Interface mutations in a nanobody modelled against the flagellar protein FliT

The starting design was a 125-residue nanobody (VHH) that sat against a helical surface of FliT from Aneurinibacillus, touching it with all three CDR loops. All structures and binding outcomes described here were computed, and none was measured.

Target sequence: MTEEWTNQKEKLFVEFKKQTLIQLSAVREEDTWRFSQSVAACAQLIAQINQLEVQDLDGYKNTLQQIGQDIVNMRTEISNLLPAWHEKVRRKMLQEQTSRKVKNVYEEEEYIPPIFMDKRK

Starting design: QVQLVESGGGSVQAGGSLRLSCAASGTTSRINTLGWFRQAPGKEREGVAALSRVFGITYYADSVKGRFTVSLDNAKNTVYLQMNSLKPEDTALYYCAASRNILGDYSDPGFYDYWGQGTQVTVSA

A model of the two together, with the target as the first chain:
Amino acid sequence: MTEEWTNQKEKLFVEFKKQTLIQLSAVREEDTWRFSQSVAACAQLIAQINQLEVQDLDGYKNTLQQIGQDIVNMRTEISNLLPAWHEKVRRKMLQEQTSRKVKNVYEEEEYIPPIFMDKRK
Amino acid sequence: QVQLVESGGGSVQAGGSLRLSCAASGTTSRINTLGWFRQAPGKEREGVAALSRVFGITYYADSVKGRFTVSLDNAKNTVYLQMNSLKPEDTALYYCAASRNILGDYSDPGFYDYWGQGTQVTVSA
């Protein structure tokens, strides 16, 4: 196993730590756009990390433990913050959806209810 | 193809200690995370502690922090749960669980692929 191969795997955990920090920032700032982007980035990295064999990582456990603890701490904080913010976003989205439907009825002449759009004549 | 066998359960008085063991056997080379769950009668199964072979300790429930310690013997593929300062509310059936994944929600039963049959812990007032 080469040093280059080892560095590639460690880089994956380093990149996931970076993206997790971005996600935590987005949650703290209640930034819906940055949160959505960071969820996608983190999901990709989780899938890649979960394909790794533990035996492939045994020689780097001490190096990876600190990175891993930082990741776990940040993701725990995200999990603790997210329910309250998710509820706020859910309520705002429902209010905006209701307002958009009323606005669309009066302001967008070309709006056709989905039931009519799903049927071909 | 992974079997998990818990041991070490029993009855103790409040303030006492127990040590649970969970031996993993079979195709354990792909097991990356080991965890402890518990279920009291009439309650949902609750994550207690988890440990990754890569990251070390990944999770403790708030109700057990400072009292319970999870540890792993990699050579024996055995995870331990040292339970100190036991309280009556710790009474439950304790399950060992294992996941092939390194990352996920460690407190979520859905993260884990393999389960033991459980060992009873009973704490008297």
């Amino acid at each position: 196993m080469t040093e280059e191969w080892t560095n590639q795997k460690e880089k994956l955990f380093v990149e996931f730590k970076k993206q997790t920090l971005i996600q935590l920032s987005a949650v703290r700032e209640e930034d819906t756009w940055r949160f959505s982007q960071s969820v996608a980035a983190c999901a990709q990295l989780i899938a890649q990390i979960n394909q790794l064999e533990v035996q492939d990582l045994d020689g780097y456990k001490n190096t990876l433990q600190q990175i891993g603890q930082d990741i776990v701490n940040m993701r725990t904080e995200i999990s603790n913050l997210l329910p309250a913010w998710h509820e706020k976003v859910r309520r705002k989205m429902l209010q905006e959806q209701t307002s958009r439907k009323v606005k669309n009825v009066y302001e967008e002449e070309e709006y056709i209810p989905p039931i009519f759009m799903d049927k071909r004549k | 193809q992974v079997q998990l066998v818990e041991s070490g359960g029993g009855s103790v008085q409040a303030g006492g200690s127990l040590r649970l063991s969970c031996a993993a056997s079979g195709t354990t080379s792909r097991i990356n995370t080991l965890g402890w769950f518990r279920q009291a009668p009439g309650k949902e199964r609750e994550g207690v502690a988890a440990l990754s072979r890569v990251f070390g300790i990944t999770y403790y429930a708030d109700s057990v922090k400072g009292r319970f310690t999870v540890s792993l013997d990699n050579a024996k593929n055995t995870v331990y749960l040292q339970m100190n300062s036991l309280k009556p509310e710790d009474t439950a059936l304790y399950y060992c669980a294992a996941s092939r994944n390194i990352l996920g929600d460690y407190s979520d039963p859905g993260f884990y692929d393999y389960w033991g049959q459980g060992t009873q812990v009973t704490v008297s007032a």

Residues are numbered sequentially along each chain, not by an antibody scheme. In CDR3, I102 and L103 lay on a hydrophobic patch formed by target F16, I46 and I49, and their backbones hydrogen bonded to target N50, which binder N101 also touched. In CDR2, V54 met target V54, L57 and L64, F55 rested on target F13 and G68, and T58 met target V72. The backbones of binder F55 and I57 hydrogen bonded to target Q69. Binder N32 and R53 leaned on target V54, R30 formed a salt bridge with target E53, and the S29 backbone bonded to target Q55. Each variant was compared with the template, meaning the best design up to that point.

Y106L, in CDR3, was predicted to be strongly deleterious. The tyrosine had only grazed target V72, yet with leucine the nanobody could not be placed reliably. So slight a contact does not explain the loss.

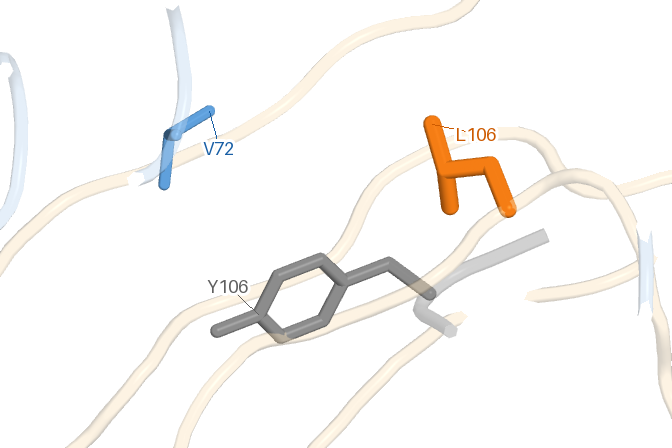
Y106L near target V72, with the old side chain in gray, the new one in orange and the target in blue. Throughout, dashed lines are the polar contacts of just the one model drawn; the text follows the consensus of the predictions, so the two can differ.

The CDR2 pair F55Y/T58L was far inferior by the score. The original residues had covered target F13, G68 and V72, whereas the variant had no dependable pose. Either mutation could have been responsible.

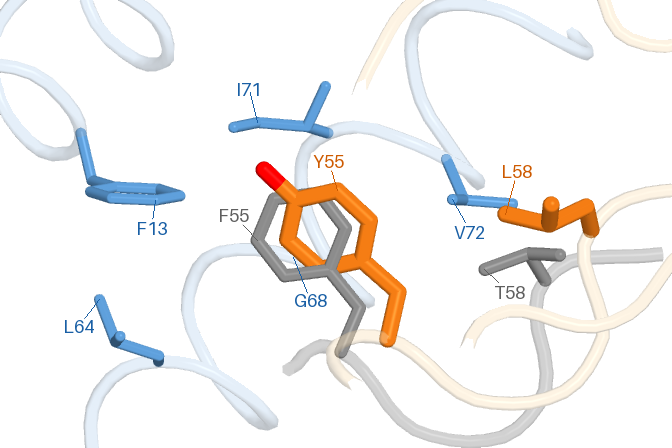
F55Y/T58L with target F13, L64, G68, I71 and V72.

N101R, in CDR3, was predicted to be beneficial and entered the template. Arginine lay against target N50 as asparagine had, while CDR2 lost its hydrogen bonds to target Q69 and the contact between T58 and target V72. These changes offer no clear reason for the gain.

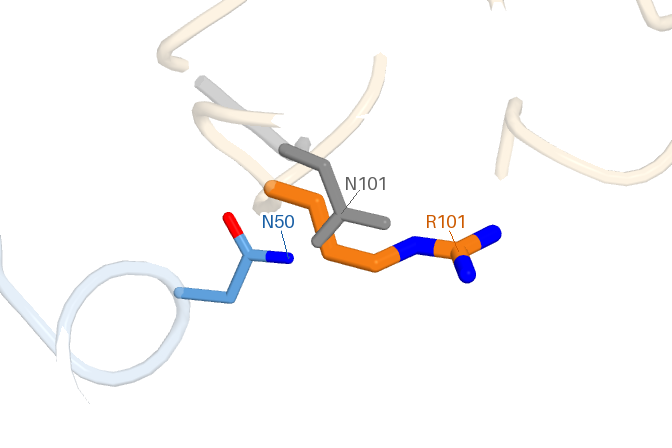
N101R beside target N50.

F55Y alone scored far below the new template. Phenylalanine had rested on target F13 and G68, and adding a hydroxyl left no reliable pose. The ring may fit too closely against the helices to accommodate an extra polar group.

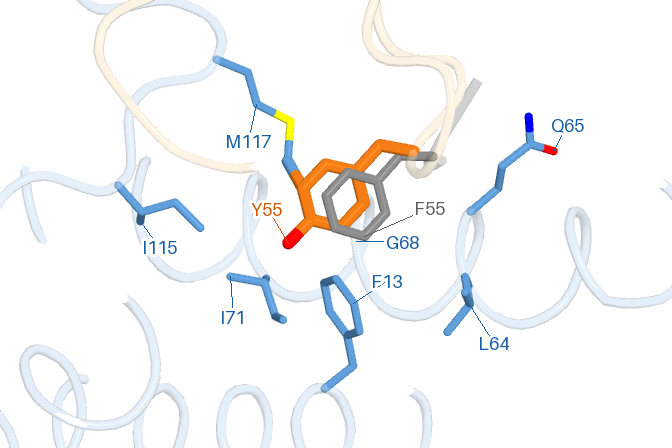
F55Y among target residues including F13, L64, Q65 and G68.

For G104I, in CDR3, the prediction was strongly deleterious. Glycine had made no steady contact, whereas isoleucine reached target F16, I46 and I49 in a shifted pose, with further new contacts at target L52 and V72. Binder L103 already used that patch, so the added bulk may have crowded it or strained the loop.

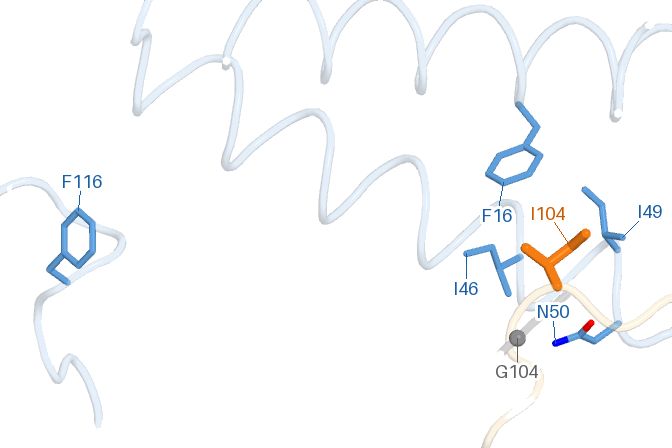
G104I with target F16, I46, I49, N50 and F116.

L103R proved far inferior by the score. Leucine had nestled against target F16, I46 and I49, and with arginine no trustworthy placement emerged. A charged group is probably costly to bury among these nonpolar side chains.

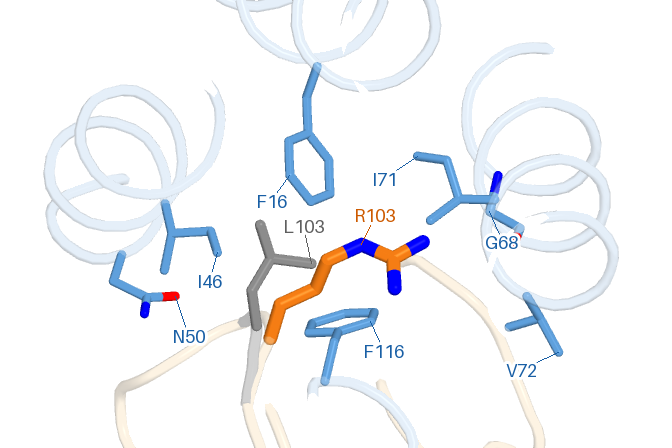
L103R laid onto the earlier design's pose, near target F16, I46, N50 and V72.

F55E was predicted to be neutral and was not retained. Glutamate exchanged the ring's contacts with target F13 and G68 for a salt bridge to target K9. The pose shifted, bringing binder I57 onto target G68, Q69 and V72, while binder R30 lost its salt bridge and I102 lost its hold on target I49 and N50. Gains and losses apparently balanced.

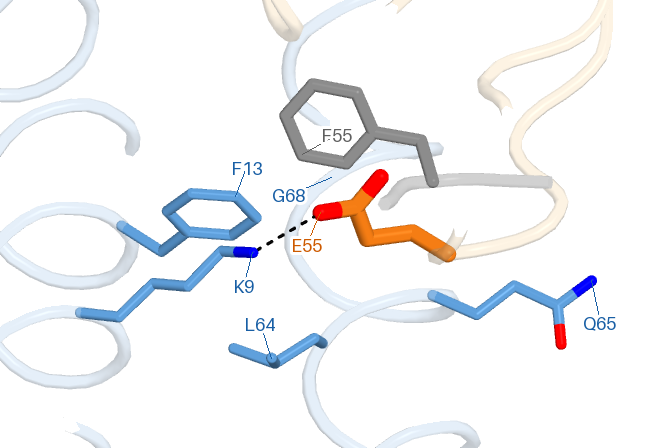
F55E with target K9, F13, L64, Q65 and G68.

T33V, in CDR1, was superior by the score and joined N101R in the template. Neither residue made steady contact with the target, so the interface does not explain the result. Replacing a hydroxyl with a methyl may have improved packing within the nanobody.

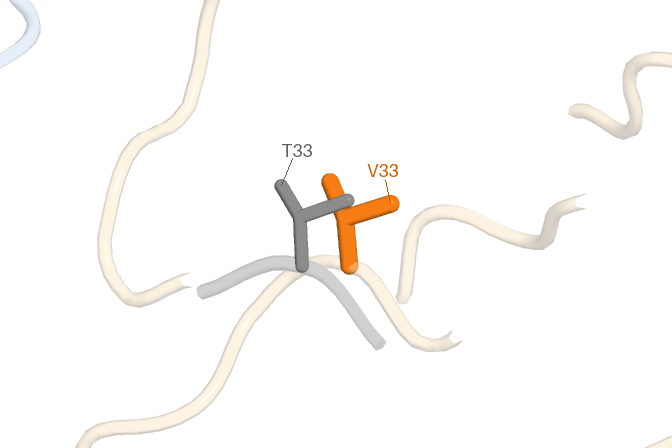
T33V, with no target residue close enough to draw.

D108A, in CDR3, left the score about level, and the template stood. Neither side chain engaged the target steadily, and binder F55 lost a contact with target L64 at no evident cost.

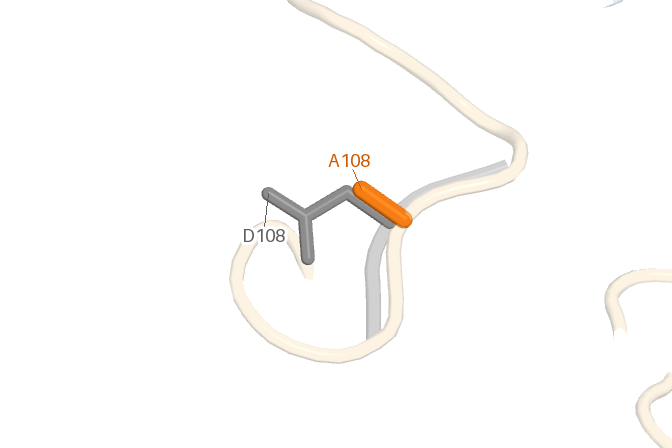
D108A, with no target residue within drawing range.

Together, I102T/G104P were predicted to be deleterious. Threonine kept the backbone hydrogen bond to target N50 but gave up isoleucine's contacts with target F13 and I49. Proline reached target F16, I46 and R75, while binder L103 left target I46 and CDR2 shifted from target L64 and G68 toward Q69 and T76. Lost nonpolar packing is a plausible cause, although the two mutations were not separated.

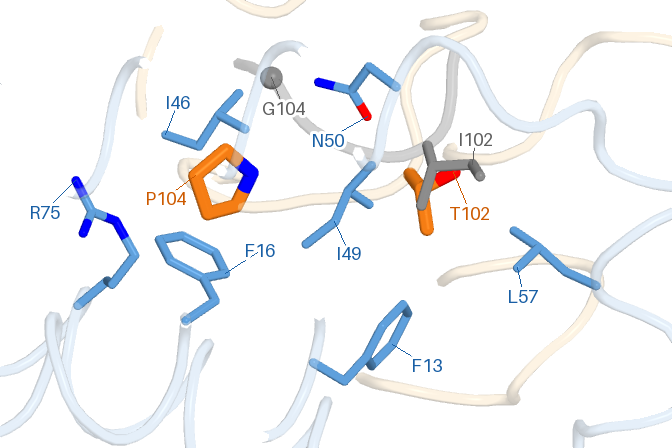
I102T/G104P with target F13, F16, I46, I49, N50 and R75.

I102V was far inferior to the template by the score. Like isoleucine, valine touched target F13 and I49 and bonded through its backbone to target N50. The unchanged contacts leave the loss unexplained, though the shorter side chain may have filled the site less well in this pose.

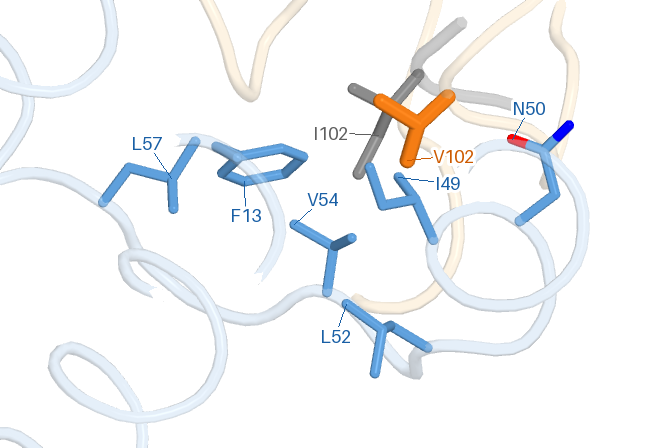
I102V against target F13, I49, N50 and L57.

In CDR1, N32V was predicted to be strongly deleterious. Both residues leaned on target V54, so no lost contact accounts for this. A side chain that branches next to the backbone may suit the loop poorly.

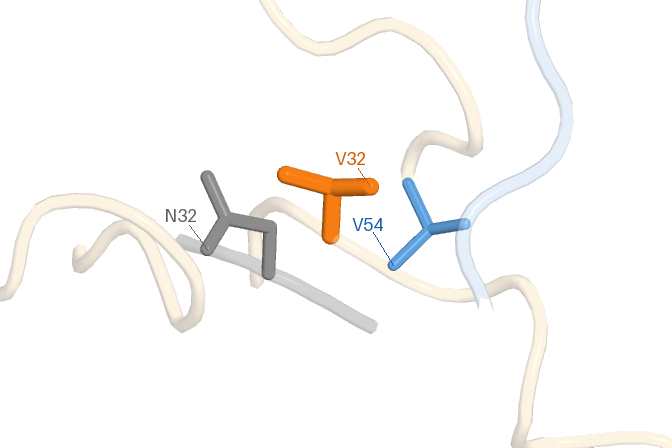
N32V beside target V54.

The prediction for R30M was neutral, and it was not carried forward. Methionine gave up the salt bridge to target E53 and only brushed target V54 and Q55, suggesting that the ion pair contributed little.

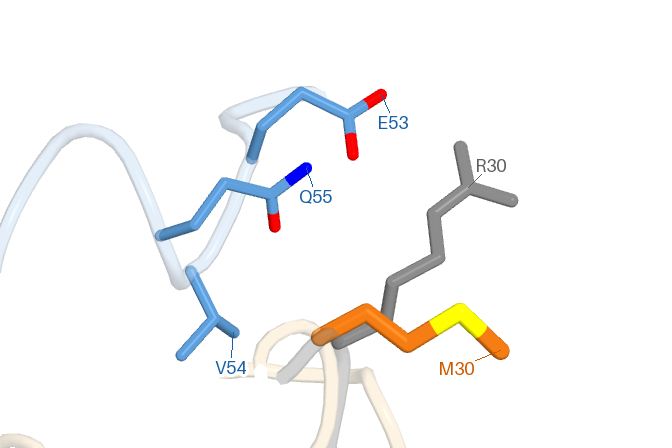
R30M near target E53, V54 and Q55.

R53G/I102V scored far below the template and gave no reliable pose. Binder R53, in CDR2, had no steady target contact by this stage, whereas I102 had met target F13 and I49. Because I102V alone was strongly deleterious, the effect of R53G remained unknown.

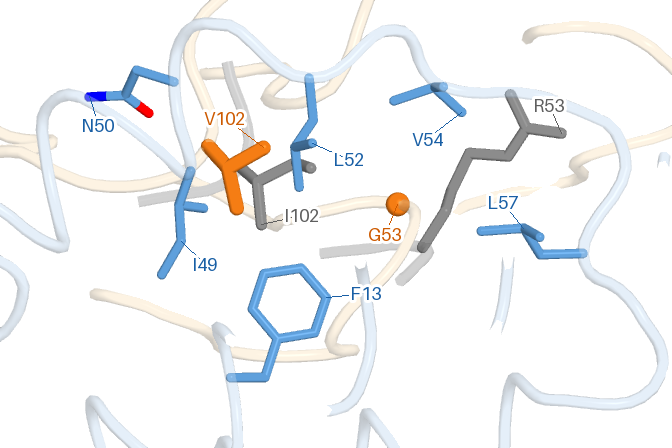
R53G/I102V with target F13, I49, N50 and V54.

R101G/I102V was predicted to be neutral, leaving the template unchanged. Glycine kept little of arginine's contact with target N50, and valine held target I49 and N50 but lost F13. The pose shifted, moving binder V54 and F55 onto target K61. A more flexible loop may have allowed an arrangement that offset the cost of valine.

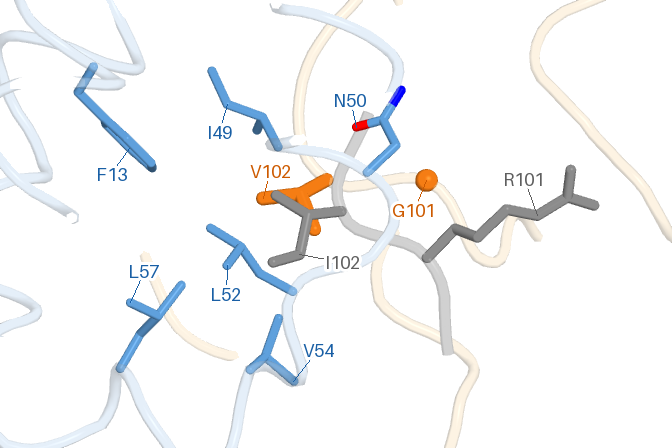
R101G/I102V with target F13, I49, N50 and L57.

Binder V54Q, in CDR2, was far inferior by the score. Valine had sat against target L57 and L64. Glutamine touched target V54 and L57 and hydrogen bonded to target K9, but the pose moved and binder I102 came away from target F13. The polar bond apparently could not replace the hydrophobic fit.

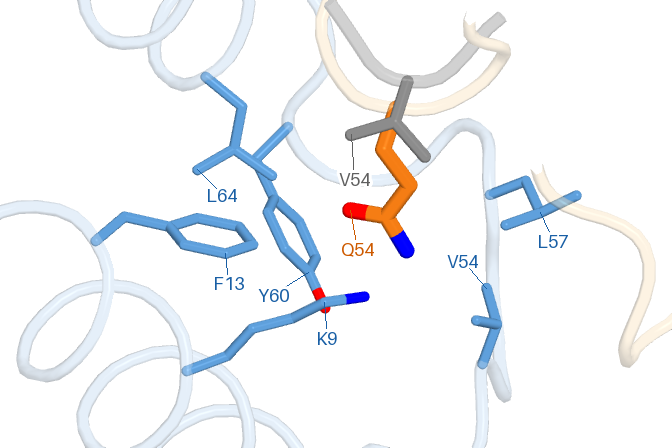
Binder V54Q with target K9, F13, V54, L57 and L64.

I31L, in CDR1, made no appreciable difference to the score and was not kept. Both isomers merely skimmed target V54, consistent with a peripheral position.

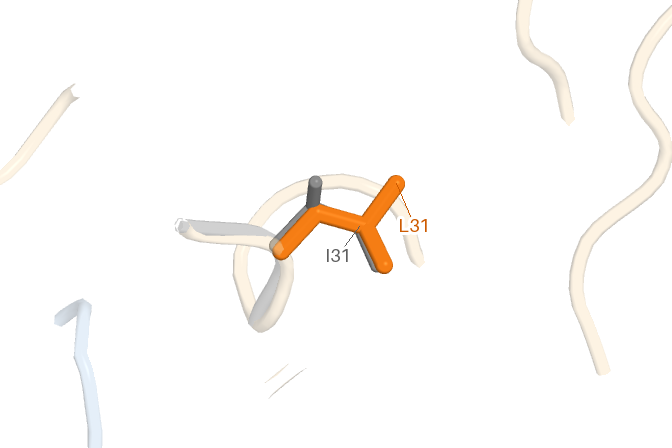
I31L, with no target residue near enough to show.

R30S/N32A was predicted to be beneficial and became the template. Serine gave up the salt bridge to target E53 and only grazed target V54 and Q55, while alanine kept just a light touch on target V54. Smaller CDR1 side chains may have let the other loops settle better, but neither mutation can be credited alone.

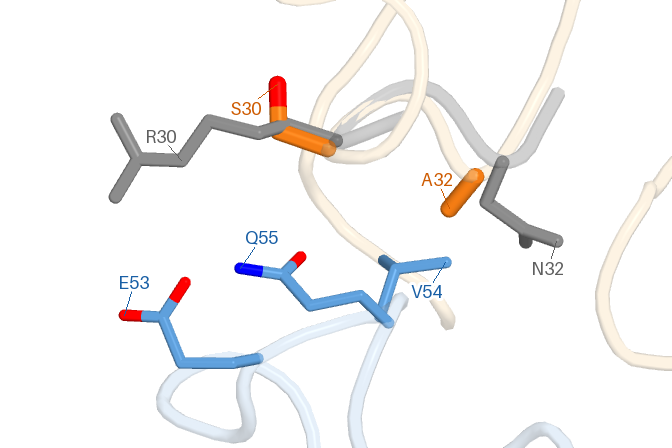
R30S/N32A near target E53, V54 and Q55.

The best design overall therefore carried R30S/N32A/T33V/N101R. It was far superior to the starting design by the score, and its interface was predicted with confidence.

Final design: QVQLVESGGGSVQAGGSLRLSCAASGTTSSIAVLGWFRQAPGKEREGVAALSRVFGITYYADSVKGRFTVSLDNAKNTVYLQMNSLKPEDTALYYCAASRRILGDYSDPGFYDYWGQGTQVTVSA

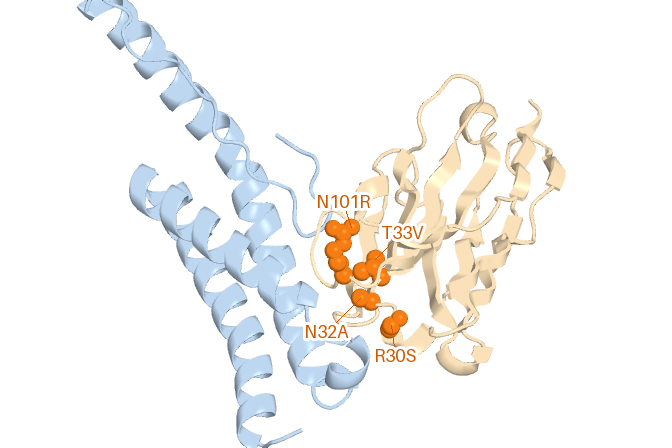
The final complex, with the target in pale blue, the binder in pale orange and the side chains that differ from the start as orange spheres.

Against this target, the predictions favor a closely fitted hydrophobic surface built from CDR2 and CDR3. They favor isoleucine at binder position 102, against target F13, I49 and V54, and leucine at 103, against target F16, I46 and I49, with both backbones bonded to target N50. In CDR2 they favor valine at 54 for target L57 and L64, and phenylalanine at 55 for target F13, L64 and G68, although glutamate was tolerated there in a shifted pose. In the final model, binder F55, I57, Y59, L103, D105, Y106 and S107 also engaged the target loop from P114 to K119, particularly F116.

Around this core, the predictions favor arginine over asparagine at binder position 101, valine at 33, small residues at 30 and 32 together, and retention of G104 and Y106. They argue against arginine at 103, glutamine at 54, tyrosine at 55, valine at 32, bulk at 104 and shortening I102 on its own. New contacts were no guarantee of a better predicted design, and every variant that advanced left the central hydrophobic side chains intact.